Engineer: The target is a PadR family transcriptional regulator from Pseudonocardiales.

Target sequence: MTVQTQAVLHALLADPTAELYGLEIAERTNLLPGSTYPILTRLLEAGWIQDRWEEVDPHDERRPRRRYYRLTEDGAASAREALRKTTKSLAESLPLWNATVEGTS

Starting nanobody sequence: QVQLVETGGGLVQPGGSLRLSCTASGFISPYLIMTWYRQAPGKQRELVAVIIGDDGTTNYTDSVRGRFTISRDNTKNMVYLQMNSLKPEDTAVYYCNVVIFNSWGQGTQVTVSS

The predicted pose of the binder on its target:
Amino acid sequence: MTVQTQAVLHALLADPTAELYGLEIAERTNLLPGSTYPILTRLLEAGWIQDRWEEVDPHDERRPRRRYYRLTEDGAASAREALRKTTKSLAESLPLWNATVEGTS
Amino acid sequence: QVQLVETGGGLVQPGGSLRLSCTASGFISPYLIMTWYRQAPGKQRELVAVIIGDDGTTNYTDSVRGRFTISRDNTKNMVYLQMNSLKPEDTAVYYCNVVIFNSWGQGTQVTVSS
């Protein structure tokens, strides 16, 4: 799982009940939209997220409709498990983690 | 883009205490690795404390173990560093960092002096 995919999952898991649109996810993750949408497409295909389109007011539409994304229940569980494994592995590689081994006396 | 602001630094006498705070704009999930670093004049930046995962696992560099405590409040998107029994050697600029986003704040100065 790429760092970019992990960043998107972190953004969605910050509030798993919230709906976020694509540019908002890109902003939160510091990713370009061109990098963000392929990740969202893959997560949709895997069933980890679902989408909906913003309801349009035909009398007051002055901007493009937003496509909102949110975690599915199964997707949230899968994302949590994947991130726990990756985060634990990364933490174990930090100098402080290794420093506790040096503290033996 | 995640933005970090450190606060709580200042001048304190040896043996004193300070509590540093790190506020994250757009900060997101309890699964992130959050760290505190410090940099004393003329020295390299060193990792001081880390908090990881939703279980709150922590670790510290040996020189601060037992004196400093890292914690987070997920409801406020805040990370703290409680610094007790401060020594002149703890004088440094302290930085908060979110590892996966490579995000740093401007730092907060801590000075421990008589």

Analyst: All structures and outcomes here come from predicting and comparing interfaces, not from measurement.

Engineer: Numbering each chain sequentially, what happens with binder Ile28 to Tyr and Leu32 to Asn in CDR1, plus Asn59 to Val in CDR2?

Analyst: The candidate ranks worse, so the start remains the running best. Originally, Ile28 grazes target Ala14, Leu32 rests against target His10, and Asn59 lies on target Trp97 while hydrogen-bonding to the Leu96 backbone. Valine's side chain cannot make that bond, a possible cost, though the new complex is too uncertain to interpret.

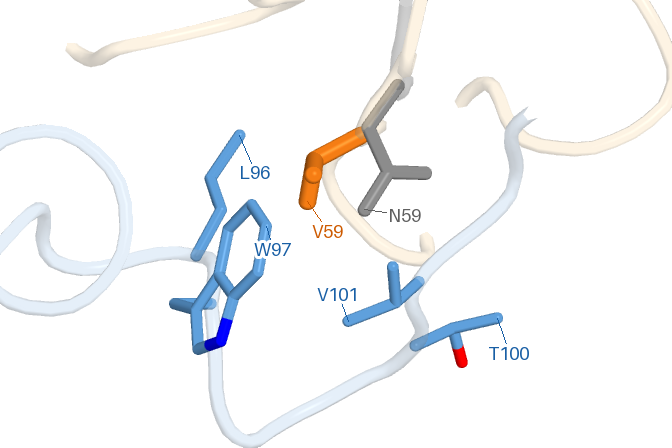
Binder Asn59 to Val near target Leu96 and Trp97, with the old side chain gray, the new one orange and target residues blue. Only one of the repeated predictions is pictured each time, with dashes for its possible hydrogen bonds; the text counts only contacts that most of the models share.

Engineer: What about Ser29 to Val in CDR1 with Ile52 to Phe in CDR2?

Analyst: Computed binding goes down, and no reliable pose emerges. Valine lacks the hydroxyl through which Ser29 bonds to target His10, while phenylalanine may be too bulky where Ile52 meets target Ala91 and Trp97. Either could be responsible.

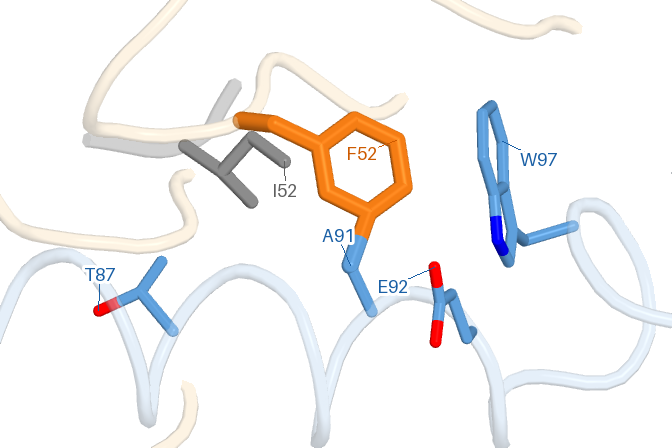
Binder Ile52 to Phe near target Thr87, Ala91 and Trp97.

Engineer: And Ser29 to Asn, Leu32 to Glu and, in CDR2, Gly53 to Arg?

Analyst: That ranks worse. Ser29 and Leu32 both touch target His10, so the candidate alters two of its partners at once. Gly53, which only skims target Thr87, becomes long and charged. Where the new side chains settle is unclear.

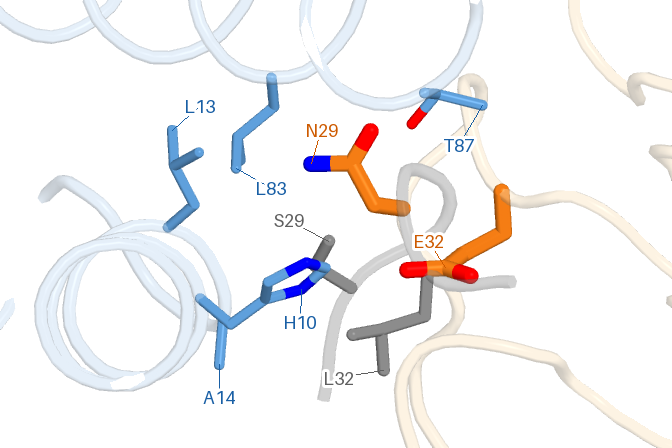
Binder Ser29 to Asn and Leu32 to Glu around target His10 and Leu13.

Engineer: How do Leu32 to Ser and Ile33 to Val in CDR1 fare with Phe101 to Tyr in CDR3?

Analyst: They lower computed binding. In the running best, Leu32 covers target His10, Ile33 fits against target Thr87, Leu90 and Ala91, and Phe101 meets target Ala7. Shrinking two side chains and adding a hydroxyl to the third may weaken nonpolar packing, but there is no dependable structure to check.

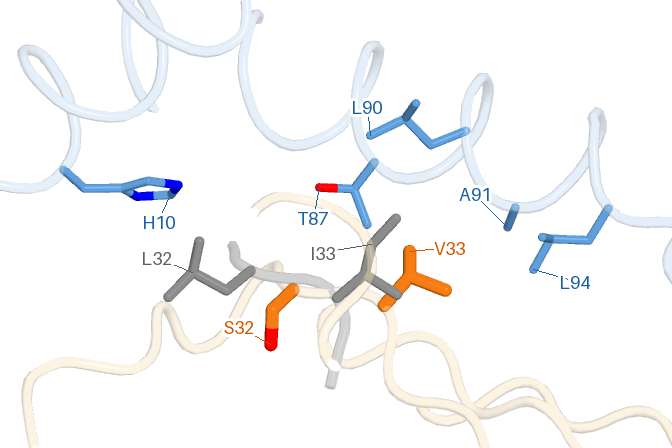
Binder Ile33 to Val and Leu32 to Ser near target His10, Thr87 and Leu90.

Engineer: Suppose the mutations are Ile28 to Arg and Tyr31 to Lys in CDR1, with Val50 to Tyr in CDR2.

Analyst: The result ranks far worse, with its placement unresolved. Tyr31 normally lies against target Leu13, Arg80 and Arg84, so lysine might be repelled by the arginines. Ile28 and Val50 only brush target Ala14 and Leu94, respectively, but their larger replacements could also interfere.

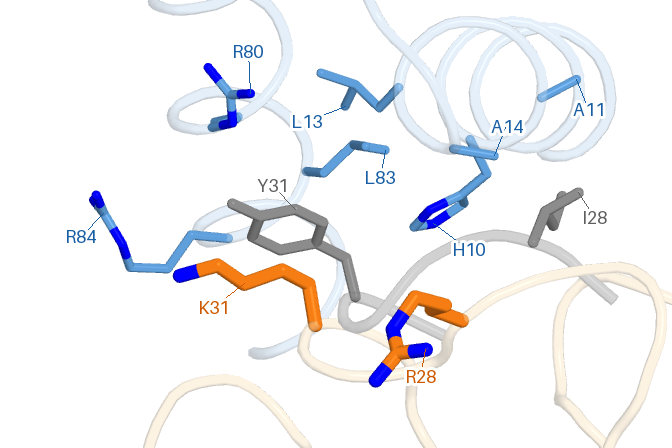
Binder Tyr31 to Lys and Ile28 to Arg near target Ala14, Arg80 and Arg84.

Engineer: What comes of Tyr31 to Leu with Gly53 to Leu?

Analyst: Computed binding is about unchanged, and neither is kept. Leu31 loses tyrosine's contact with target Leu13 and its hydrogen bond to Arg84, but nestles against target Arg80, Leu83 and Arg84, its backbone still bonding to Thr87. Leu53 finds no steady partner, and binder Ile52 gains target Thr87. The tyrosine hydroxyl therefore seems dispensable.

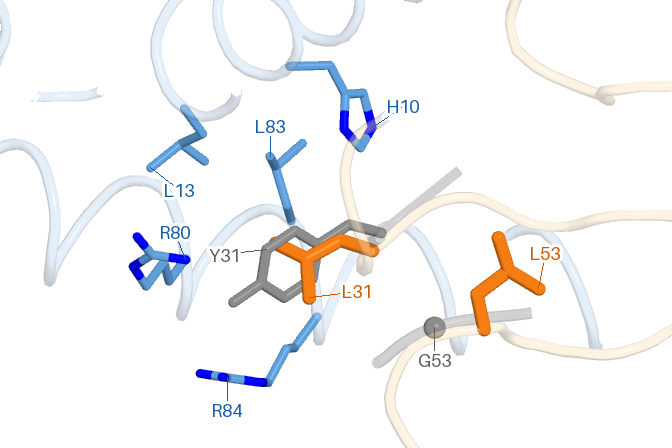
Binder Tyr31 to Leu and Gly53 to Leu with target Arg80, Leu83 and Arg84.

Engineer: And Tyr31 to Asp, with Asp54 to Glu and Thr57 to Lys in CDR2?

Analyst: This one ranks worse and has no trustworthy pose. Aspartate might seem suited to the target's arginines, but it gives up most of Tyr31's packing surface. The other mutations could disturb Asp54's salt bridge to target Arg84 and Thr57's contact with target Trp97.

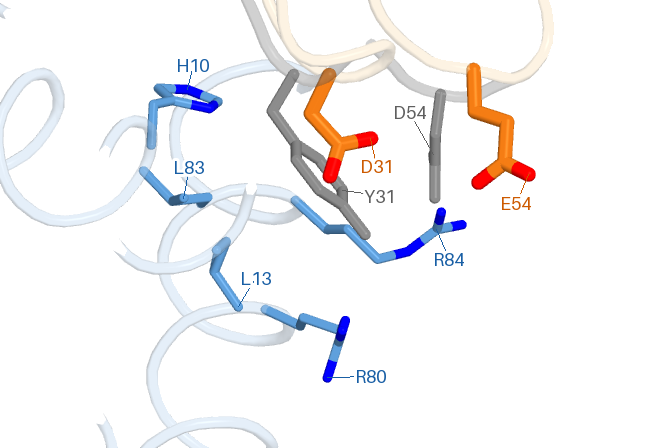
Binder Tyr31 to Asp and Asp54 to Glu near target Arg80 and Arg84.

Engineer: What does Ser29 to Asn do alongside Gly53 to Asn?

Analyst: Computed binding drops. Asparagine can form hydrogen bonds, yet may not reproduce Ser29's geometry at target His10. Gly53 hardly touches target Thr87 and gives way to leucine in a neutral candidate, so I suspect position 29 more, though the modelled complex is too uncertain to say.

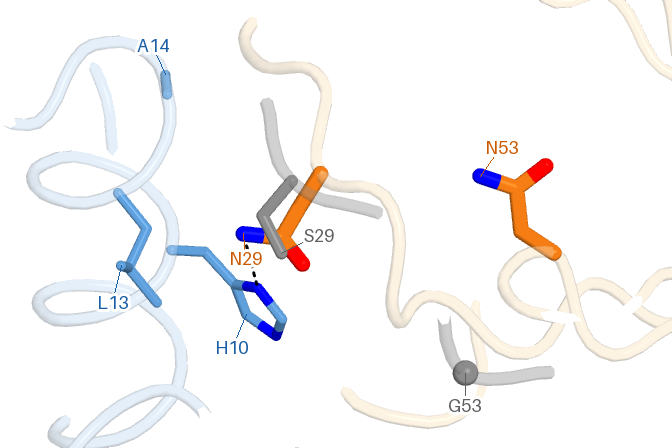
Binder Ser29 to Asn and Gly53 to Asn with target His10, Leu13 and Ala14.

Engineer: How about Leu32 to Ser, Asp54 to Glu and Thr57 to Lys?

Analyst: Together they rank worse. The original residues meet target His10, Arg84 and Trp97, respectively, and the new contacts cannot be assigned. Glutamate keeps the charge but lengthens the reach, which can strain a salt bridge. Lost packing at either other position is just as plausible.

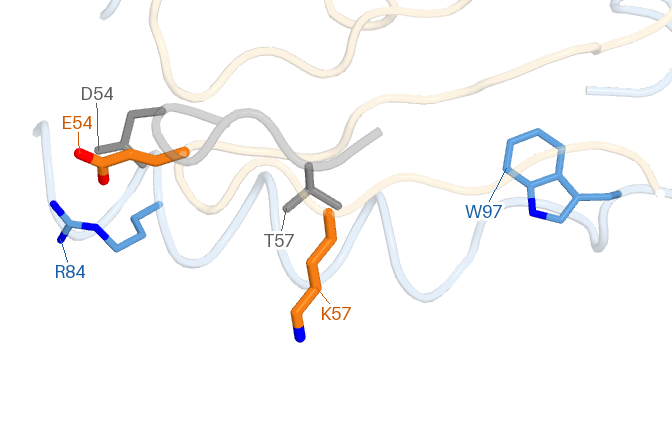
Binder Thr57 to Lys and Asp54 to Glu near target Arg84 and Trp97.

Engineer: What if Tyr31 to Leu is paired with Val99 to Tyr in CDR3?

Analyst: It ranks about level, so the start is still the running best. Leu31 touches target Arg80 and Leu83 but makes neither of Tyr31's hydrogen bonds. Tyr99 presses on target Leu90, which valine only grazes, while binder Ile33 loses target Ala91. Gains and losses may cancel.

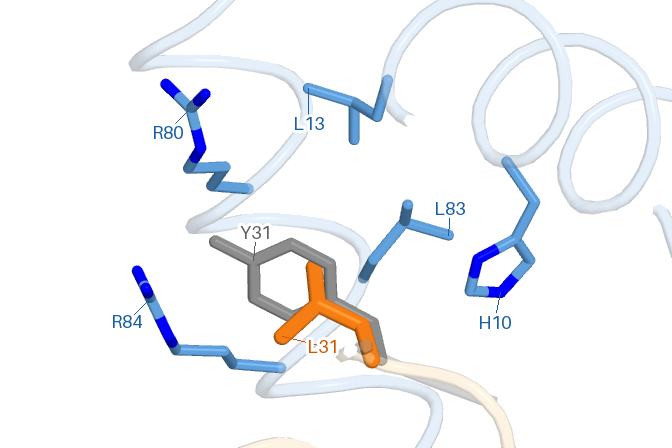
Binder Tyr31 to Leu beside target Arg80, Leu83 and Arg84.

Engineer: And Ser29 to Gln, Thr57 to Ile and Asn59 to Leu?

Analyst: Computed binding falls, with no clear binding arrangement. Thr57 and Asn59 both touch target Trp97, so greasier residues might look attractive. However, leucine cannot replace Asn59's hydrogen bond to the target Leu96 backbone, and glutamine may be too long to mimic Ser29 at target His10.

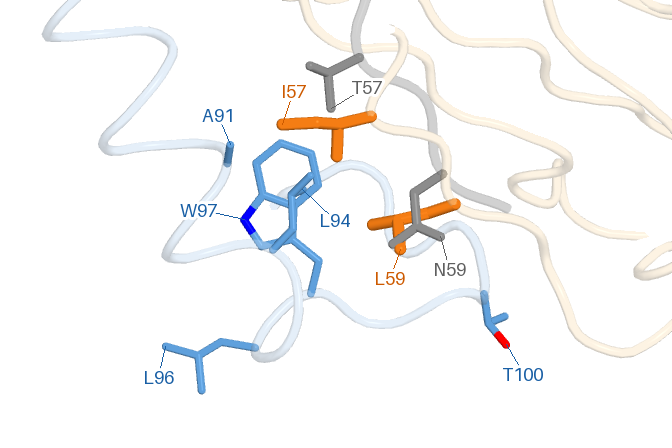
Binder Asn59 to Leu and Thr57 to Ile near target Leu96 and Trp97.

Engineer: Where do Ser29 to Ala, Tyr31 to Trp and Val50 to Thr land?

Analyst: They rank worse. Alanine removes the hydroxyl that bonds to target His10, tryptophan enlarges the ring beside target Arg80 and Arg84, and threonine adds polarity near target Leu94. Without a credible pose, each is only a possible cause.

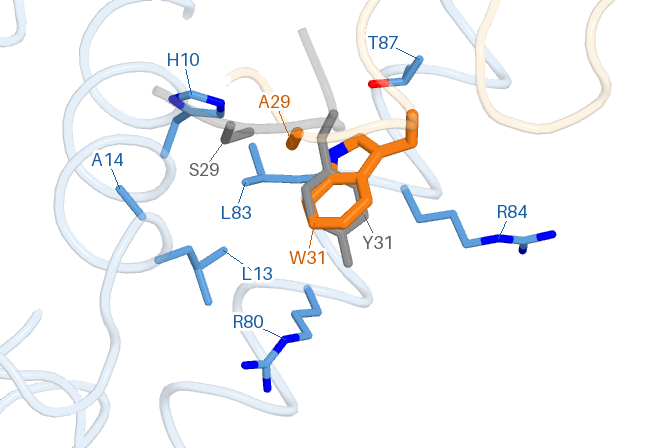
Binder Tyr31 to Trp and Ser29 to Ala near target His10, Arg80 and Arg84.

Engineer: What about Tyr31 to Met, Ile33 to Leu and, in CDR3, Ile100 to Leu?

Analyst: Computed binding goes up, making this the running best. Met31 lies along target Arg80, Leu83 and Arg84, giving up tyrosine's bond to Arg84 but keeping its backbone bond to Thr87. Leu33 retains target Thr87, Leu90 and Ala91. Leu100 reaches target Val3 as well as Gln6, and binder framework residue Leu47 gains target Leu94. A closer nonpolar fit to these helices seems likely, though no single mutation can take the credit.

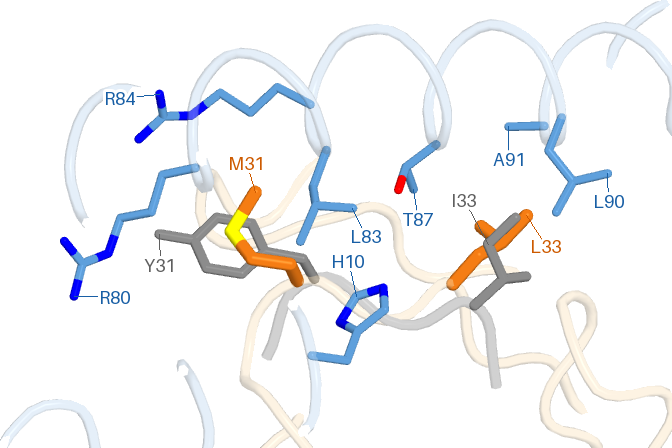
Binder Tyr31 to Met and Ile33 to Leu near target Leu83, Arg84, Thr87 and Leu90.

Engineer: On that background, what follows from Phe27 to Tyr in CDR1 and Val99 to Pro?

Analyst: The candidate ranks better, and both mutations carry forward. Tyr27 rests on target Arg28 just as phenylalanine does. Pro99 largely gives up the contact Val99 now has with target Leu90, and binder Met31 loses its backbone bond to target Thr87. These contacts do not explain the gain.

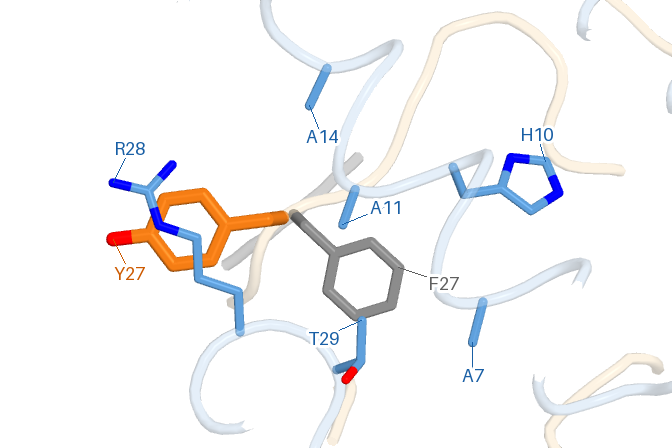
Binder Phe27 to Tyr near target Ala11 and Arg28.

Engineer: And Ile28 to Leu, Ser29 to Asp and Thr35 to Ser, all in CDR1?

Analyst: Computed binding goes down, so the running best stands. Asp29 keeps serine's bond to target His10 and its packing against His10 and Leu13, even adding Ala14. Leu28 still skims target Ala14 but no longer His10, and Ser35 loses a faint touch on target Leu94. Such small changes leave the cause unclear, although partly burying aspartate's charge could be costly.

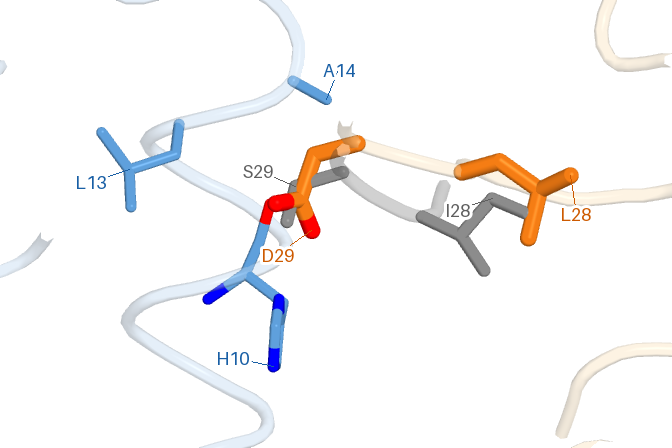
Binder Ser29 to Asp and Ile28 to Leu beside target His10, Leu13 and Ala14.

Engineer: How does Leu32 to Trp do with Phe101 to Leu?

Analyst: It ranks far worse, and the binder cannot be placed reliably. Tryptophan may crowd target His10 where Leu32 fits, while leucine may not fill Phe101's place against target Val3 and Ala7.

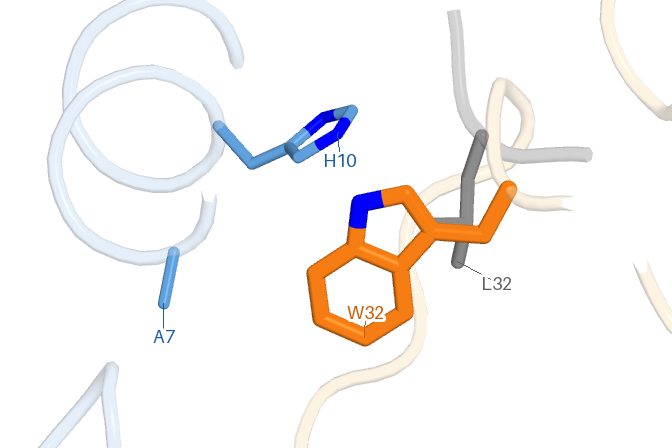
Binder Leu32 to Trp near target Ala7 and His10.

Engineer: What happens with Ser29 to Thr and Ile52 to Val?

Analyst: Computed binding rises, and both join the running best. Thr29 preserves serine's hydrogen bond to target His10 and its contacts with His10 and Leu13, while its backbone also bonds to that histidine. Val52, though smaller, still meets target Thr87, Ala91 and Trp97. Binder Met31 regains its backbone bond to target Thr87, binder Leu33 loses contact with that threonine, and binder Val50 settles against target Leu94. Better anchoring of CDR1 may help, but the two mutations are not separated.

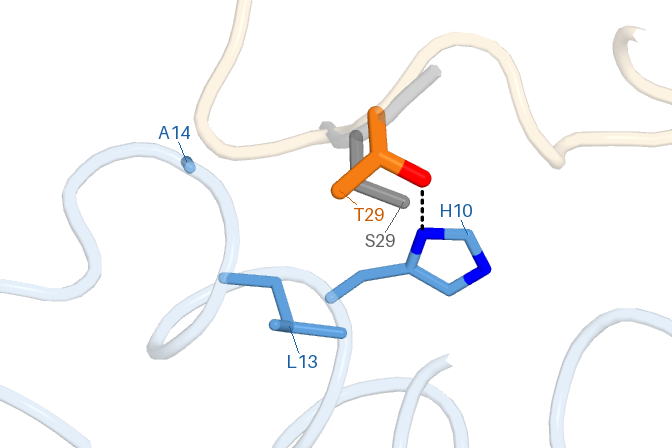
Binder Ser29 to Thr beside target His10, Leu13 and Ala14.

Engineer: And Tyr27 to Trp with Asn59 to Phe?

Analyst: Computed binding falls sharply, so neither is kept. Trp27 retains tyrosine's contacts with target Ala11 and Arg28, adding His10 and a bond to the Arg28 backbone. Phe59 keeps target Leu96 and Trp97 and adds Val101, but loses the hydrogen bond to the Leu96 backbone. Binder Thr29 and Leu33 also gain packing, while binder Val52 loses target Thr87. The missing bond may outweigh all the additions, though tryptophan could also be at fault.

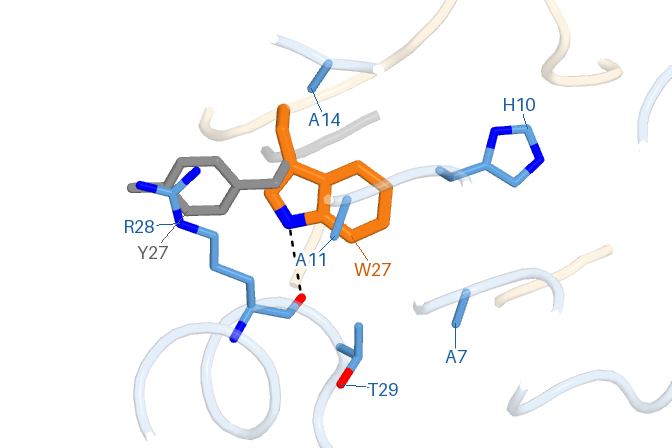
Binder Tyr27 to Trp near target His10, Ala11 and Arg28.

Engineer: Which design is best overall?

Analyst: The one combining Phe27 to Tyr, Ser29 to Thr, Tyr31 to Met, Ile33 to Leu, Ile52 to Val, Val99 to Pro and Ile100 to Leu. It ranks far better than the start, and its interface is predicted with confidence.

Its sequence: QVQLVETGGGLVQPGGSLRLSCTASGYITPMLLMTWYRQAPGKQRELVAVIVGDDGTTNYTDSVRGRFTISRDNTKNMVYLQMNSLKPEDTAVYYCNVPLFNSWGQGTQVTVSS

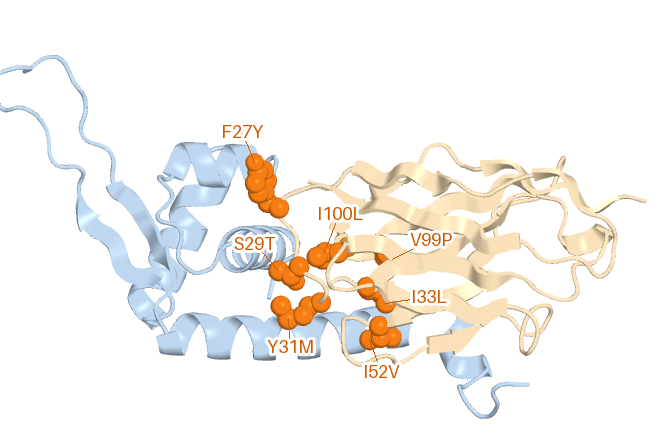
The whole final complex, with the target pale blue, the binder pale orange and side chains that differ from the start as orange spheres.

Engineer: So what does this target want from a binder?

Analyst: The predictions favor moderately sized nonpolar side chains around a few polar anchors, although grouped mutations make each preference an inference. At target His10, they favor a small hydroxyl-bearing residue at binder position 29, threonine in the best design, alongside Leu32. Against target Arg80, Leu83 and Arg84, they favor methionine at binder position 31 and tolerate leucine, with binder Asp54 supplying the salt bridge.

Binder Leu33, Leu47, Val50, Val52 and Thr57 cover the target from Thr87 to Trp97, where binder Asn59 bonds to the backbone. Binder Leu100 and Phe101 meet the target's first helix, and Tyr27 spans target Ala11 and Arg28.

The predictions argue against replacing binder Leu32 or Asn59, putting a charge or tryptophan at position 31, or removing the hydroxyl at position 29, since every such candidate ranks worse. They also discourage adding bulk for its own sake, because extra contacts can accompany much weaker computed binding.